Biochemist: A phenylalanine ends the chain of our target, the sulfurtransferase subunit TusB. How does the minibinder meet it?

The target is: MILHIVNKSPFEHPAWQQCLRTLGEHDSVLLIEDGTLLLSNPSALTSLPPPERLFILGDDAKSRGIALNSAVASVADYGRFVELVAQHAKTLSWF

The starting binder is: GASIVADLRTGRAIVRYLGKTYEFIEQGPEDEDSFRTHLRTLLRMARAMRRELVKRKLAAGEGLSNPPVVRVIVRYPSGRVEEIIIRN

Predicted complex (target, then binder):
């Protein structure tokens, strides 16, 4: 199980598409910074992992006006961020 | 405790936290923006780890006269090495 961190907007950067090509069935994704804009991209919604494996850093989403929907993604704070890294032996950061 | 050792030329960082080691790998282009982004992500994680270590110390009934810090060692593409100590 790998944790994937995406911090670039899908509207400006191929980071999500690059991540998606590597994403395993049991991997988790954490959206931070401009990566939180992935949830504003309608064409990405069909490619998202389920909400139990898709996390969004709450402070970053809030500062960008991203509506938080627990049916789509799990909201993470900094403690959860650390917990996610510790639950995965390897983390890949896409930017 | 916790520490991070990062090599920005290779994009690889080793994170030590609570007696375990975790690998953190950059998957971005080799340019100035990617370098800053990777370091920023590592520093955000280091601050979060320090906060968690403080919580653990207090929960164990220990004072904060010797508060936890997180040491981040960064090797830049130039070869320069910087040590960053996270105290807050």
């Amino acid at each position: 199980m790998i944790l994937h961190i995406v911090n670039k907007s899908p509207f400006e950067h191929p980071a999500w598409q690059q991540c998606l090509r590597t994403l395993g069935e049991h991997d988790s994704v954490l959206l931070i910074e401009d990566g939180t804009l992935l949830l504003s991209n309608p064409s990405a919604l069909t490619s998202l992992p389920p909400p139990e494996r898709l996390f969004i850093l709450g402070d970053d989403a809030k500062s960008r006006g991203i509506a938080l929907n627990s049916a789509v993604a799990s909201v993470a704070d900094y403690g959860r961020f650390v917990e996610l890294v510790a639950q995965h032996a390897k983390t890949l950061s896409w930017f | 405790g916790a520490s991070i050792v990062a090599d920005l030329r290779t994009g690889r960082a080793i994170v030590r936290y609570l007696g375990k080691t975790y690998e953190f790998i950059e998957q971005g282009p080799e340019d100035e923006d990617s370098f800053r982004t990777h370091l920023r992500t590592l520093l955000r994680m280091a601050r979060a780890m320090r906060r968690e270590l403080v919580k653990r110390k207090l929960a164990a009934g220990e004072g904060l006269s010797n508060p936890p810090v997180v040491r981040v060692i960064v090797r830049y593409p130039s070869g320069r090495v910087e040590e960053i100590i996270i105290r807050n």

Structural biologist: That residue, F95, lies against the binder's first helix and third strand. The strand pairs with the target's last strand, while the helix also meets target Y78, F81, V82 and V85. All structures and outcomes here are computed predictions, not laboratory measurements. Each trial is built on and compared with the parent, the best design so far.

Biochemist: What comes of the first trial, with binder changes E23Q and E26I?

Structural biologist: The modelled interface deteriorates. Both strand positions keep their contacts, position 23 with the backbone of target A89 and T91, and position 26 with target F95. That ring merely trades binder S34 for T41, so no clear cause emerges.

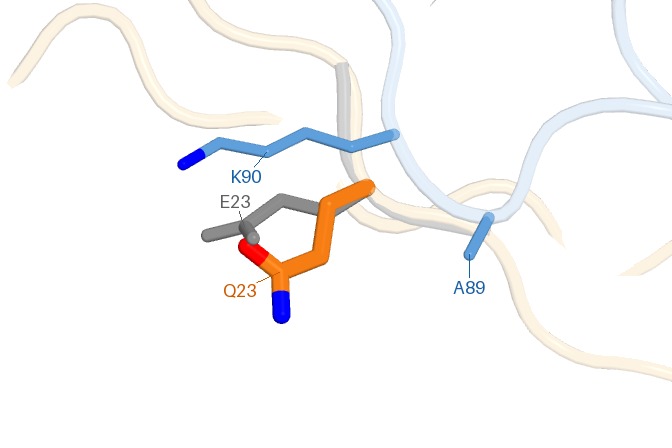
E23Q beside target A89 and K90, with the old side chain gray, the new one orange and target residues blue. Here and below, any dashes link polar atoms that lie close in one sampled model; the discussion ignores those that don't recur across predictions.

Biochemist: And E23V with F24H?

Structural biologist: Again the modelled interface deteriorates. V23 preserves the strand pairing, while H24 gains a hydrogen bond to target S93 but loses target I5. A polar ring may suit that spot less, though either change could be responsible.

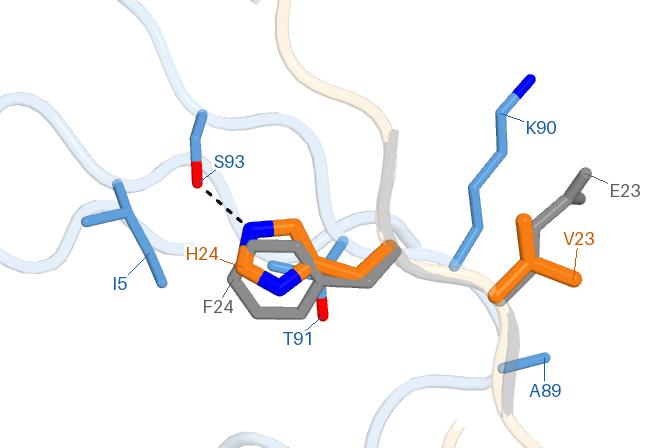
F24H and E23V with target I5, K90, T91 and S93.

Biochemist: What about E23Q alone?

Structural biologist: The modelled interface holds steady. The backbone bonds to target A89 and T91 survive without the charge, which points to E26I as the likelier problem in the first trial. The starting design remains the parent.

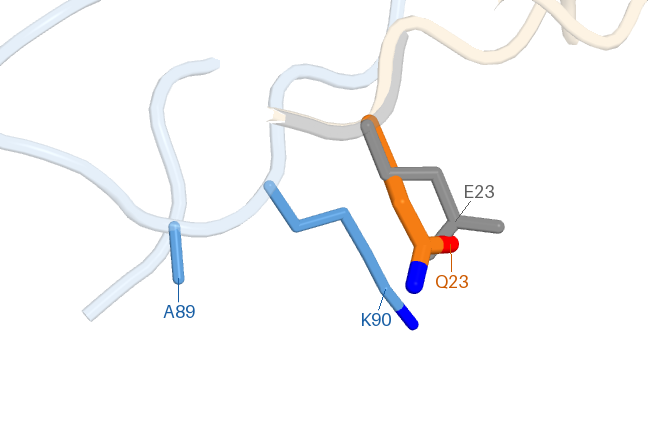
E23Q near target A89 and K90.

Biochemist: How does T41Y fare in the helix?

Structural biologist: It makes the modelled interface deteriorate sharply. Threonine only grazes the target, whereas tyrosine reaches its I5, I32, S93 and F95. Binder E23 loses a backbone bond and binder S34 leaves target F95, so the bulky ring may be crowding the two proteins apart.

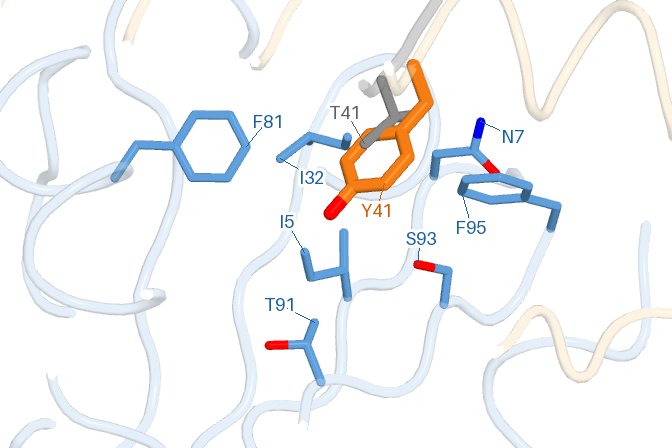
T41Y among target I5, I32, S93 and F95.

Biochemist: What do F35Q and E52I do?

Structural biologist: The modelled interface improves greatly, and this becomes the parent. Helix position 52 moves from target G79 to V82, plausibly a good hydrophobic match for isoleucine. Position 35 has no stable target contact either way, but could contribute indirectly.

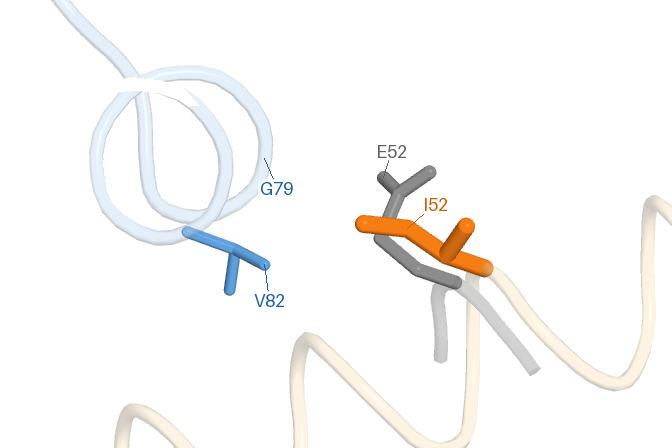
E52I with target G79 and V82.

Biochemist: How about E23S with S34W?

Structural biologist: The modelled interface deteriorates severely. In the parent, E23 forms a salt bridge with target K90, and S34 in the helix rests against target F95. The variant cannot be placed reliably, so its contacts are unknown and neither change can be singled out.

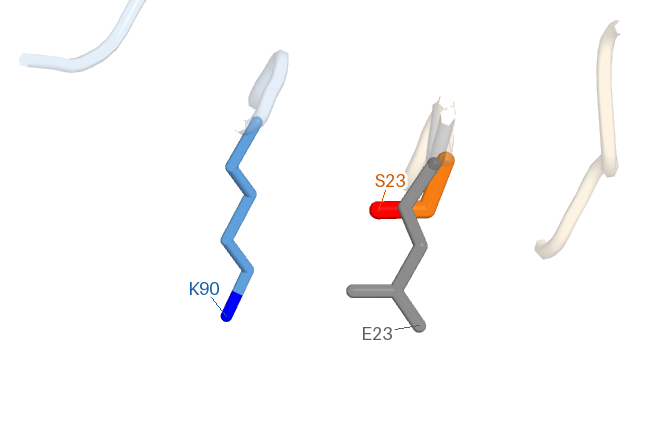
E23S beside target K90.

Biochemist: And E26Y with H38L?

Structural biologist: There is a large deterioration in the modelled interface. Both positions still touch target F95, one from the strand and one from the helix, so the contacts explain little. Simply surrounding that ring with more hydrophobic groups appears insufficient.

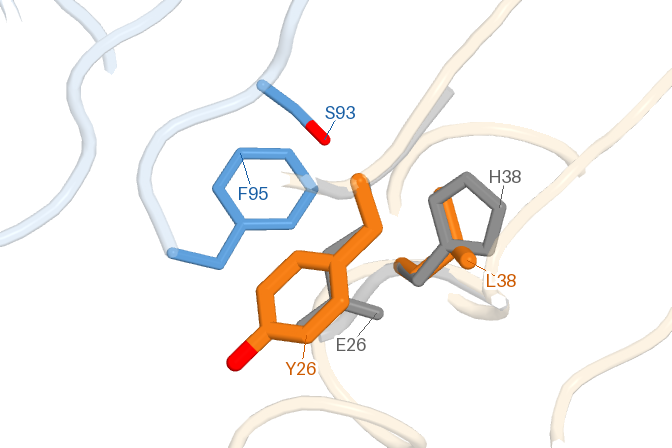
E26Y and H38L with target S93 and F95.

Biochemist: What happens with T37S?

Structural biologist: The modelled interface is essentially unchanged, and the change is not kept. Serine retains the helix's contact with target F95 and hydrogen-bonds to target N7 instead of resting against it, so threonine's methyl group seems dispensable.

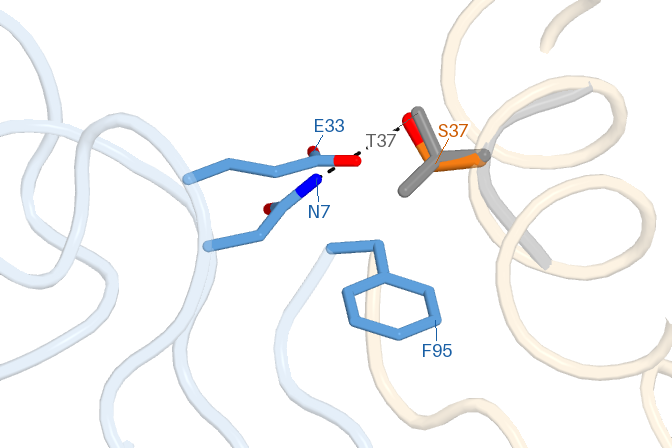
T37S near target N7, E33 and F95.

Biochemist: Further along the helix, R44I with M45F?

Structural biologist: That pair makes the modelled interface deteriorate. Isoleucine cannot make arginine's salt bridge to target E33 or its hydrogen bond to target Y78. F45 adds target V82, but binder F24 loses target I5 and F81. Lost polar bonds and crowding are both plausible causes.

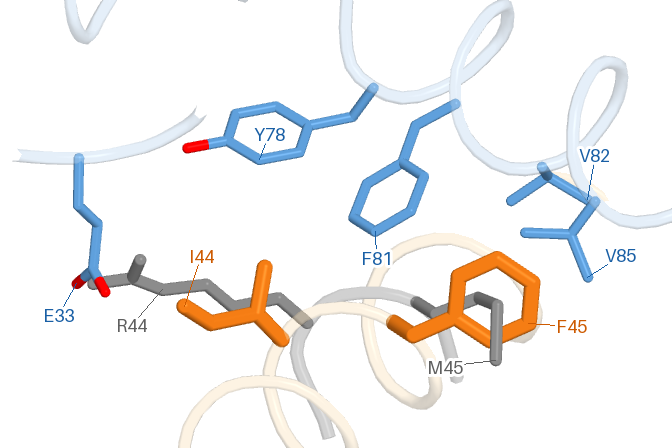
M45F and R44I with target E33, Y78, F81, V82 and V85.

Biochemist: And the binder's D33A?

Structural biologist: It leaves the modelled interface about level, so the parent stands. The aspartate, early in the helix, only brushes target K8, and alanine has no lasting contact. Binder R44 also loses its bridge to target E33, suggesting that particular pairing is not essential.

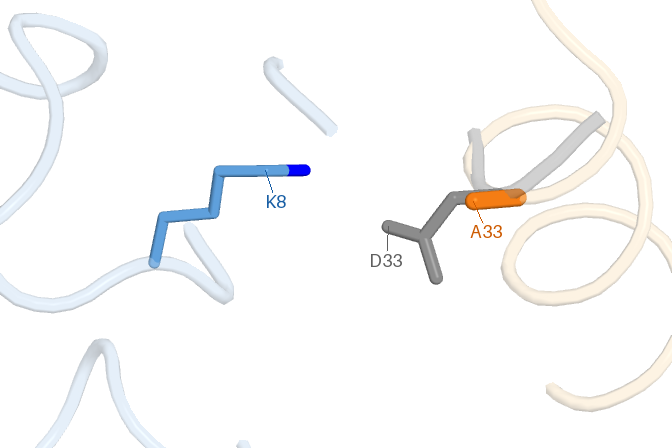
D33A beside target K8.

Biochemist: How does Q27Y with I52L turn out?

Structural biologist: The modelled interface deteriorates steeply. In the loop after the strand, Y27 keeps glutamine's contacts with target L92, S93 and W94 and adds a backbone bond to F95. L52 still meets target V82 and also touches G79. Elsewhere, binder F24 loses target F81 and binder T41 loses target F95, so the new shapes may shift the fit, but the contacts do not clearly account for so large a loss.

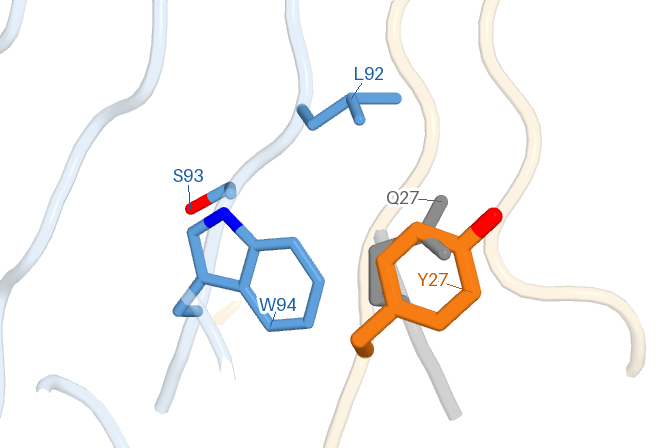
Q27Y with target L92, S93 and W94.

Biochemist: What about D33N with A48G?

Structural biologist: The modelled interface deteriorates markedly. N33 makes no stable contact, much like the tolerated alanine, so suspicion falls on G48. It gives up most of the packing against target Y78, and glycine can also loosen a helix.

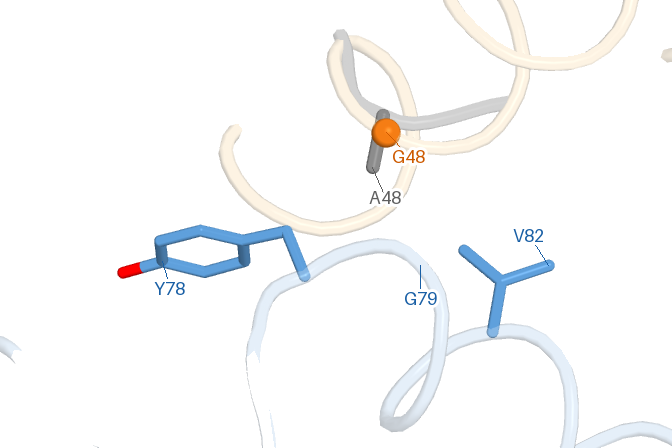
A48G with target Y78, G79 and V82.

Biochemist: Back on the strand, what do Y22M and E26F do?

Structural biologist: With those two, the modelled interface deteriorates. Methionine covers target V85 and A86 as tyrosine does, and F26 stays against target F95, but binder E23 and F24 lose packing with target K90 and F81 respectively. Isoleucine, tyrosine and phenylalanine at position 26 all appear in poorer variants, which hints that glutamate suits it better, though none is tested alone.

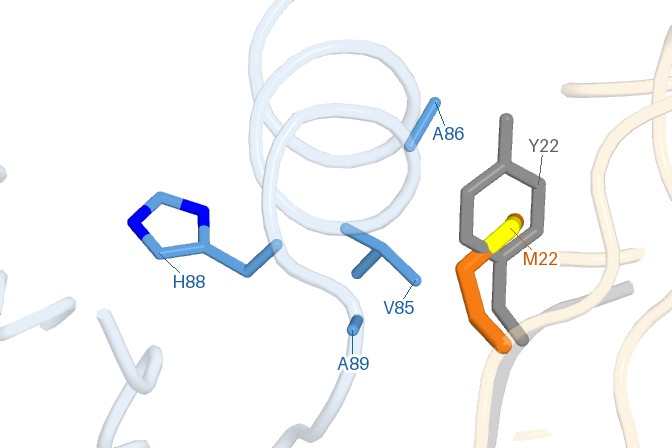
Y22M near target V85, A86, H88 and A89.

Biochemist: And M45L by itself?

Structural biologist: The modelled interface improves, and leucine joins the parent. It keeps methionine's contacts with target F81 and V85 and adds V82, although binder F24 and T41 both lose F81. Phenylalanine reaches the same target residues in a poorer variant, so the benefit may lie in how leucine's compact, branched shape fits the patch.

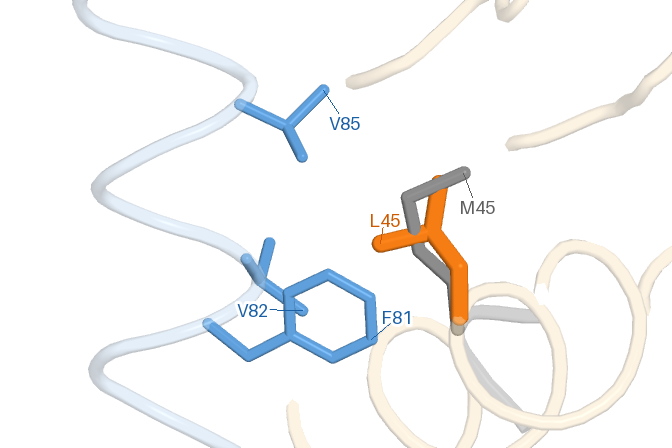
M45L against target F81, V82 and V85.

Biochemist: What follows from A48W with R51L?

Structural biologist: The modelled interface deteriorates. Both changes are in the helix. Tryptophan extends beyond target Y78 to L57 and F81, and leucine rests on Y78, which arginine only skims. Binder Y22 loses target V85, perhaps because the added bulk alters how the binder sits. A wider reach does not guarantee a better predicted fit.

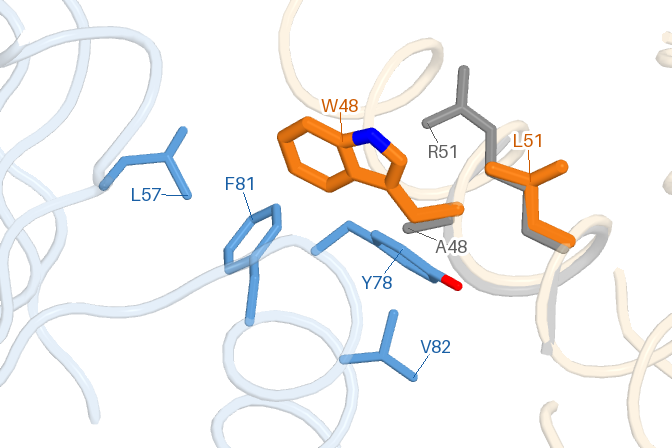
A48W and R51L with target L57, Y78, F81 and V82.

Biochemist: How about Y22I with L45M?

Structural biologist: Here too the modelled interface deteriorates. I22 keeps target V85 and A86, while the return to methionine gives up position 45's contact with target V82. That reverses a change that helps on its own and could explain the result, leaving the effect of Y22I uncertain.

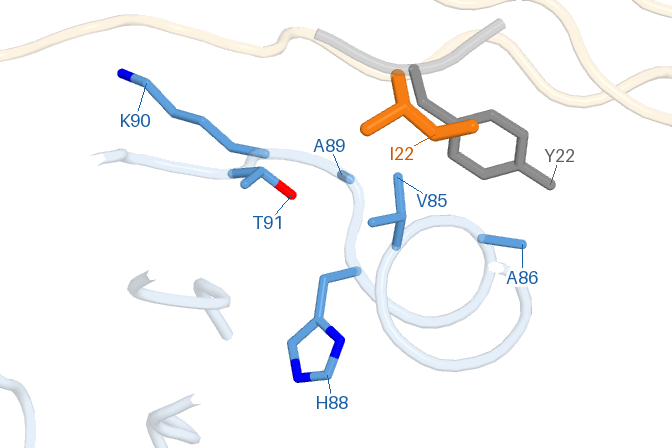
Y22I beside target V85, A86, H88 and A89.

Biochemist: And G28N with T37A?

Structural biologist: The modelled interface improves, and both changes are kept. In the loop, N28 just reaches target F95, where glycine has no lasting contact. A37 lets go of target N7 but stays on F95. Around them, binder E26 gains hydrogen bonds to target S93 and the F95 backbone, and binder S34 also bonds to that backbone, while binder H38 loses its contact with F95. The target's chain end may settle differently, but the credit cannot be divided between the changes.

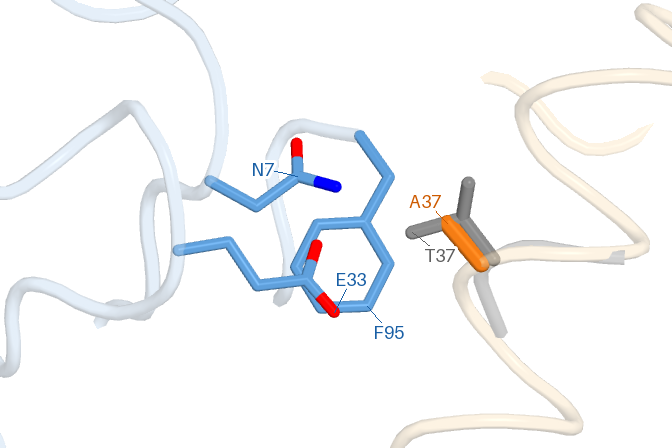
T37A near target N7, E33 and F95.

Biochemist: Which design comes out best overall?

Structural biologist: The one carrying G28N, F35Q, T37A, M45L and E52I. Its modelled interface is greatly improved over the start and is predicted with confidence.

Its sequence is: GASIVADLRTGRAIVRYLGKTYEFIEQNPEDEDSQRAHLRTLLRLARAMRRILVKRKLAAGEGLSNPPVVRVIVRYPSGRVEEIIIRN

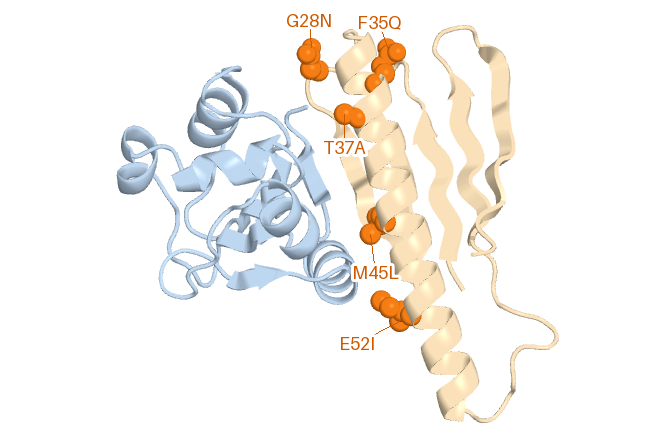
The final complex, with the target pale blue, the binder pale orange and the side chains that differ from the start as orange spheres.

Biochemist: So what does this target want from a binder?

Structural biologist: The predictions favor a strand and adjoining loop that pair with target T91 and S93 through the backbone of binder positions 23, 25 and 27. Alongside, binder Y22 covers target V85 and A86, binder F24 meets target I5, and binder Q27 lies against target L92 and W94.

On the helix, they favor medium-sized hydrophobic side chains, L45, M49 and I52, around target V82, with L45 also reaching F81 and V85. Alanine at 48 suits target Y78, and arginines at 40 and 44 pair with target E33 and D60. Target F95 appears best served by small side chains at binder positions 34, 37 and 41, with S34 and E26 bonding to its backbone.

The clearest thing to avoid is tyrosine at 41. Hydrophobic replacements at 26, tryptophan at 34, and either glycine or tryptophan at 48 also look unfavorable in the predictions, though each is seen only together with another change.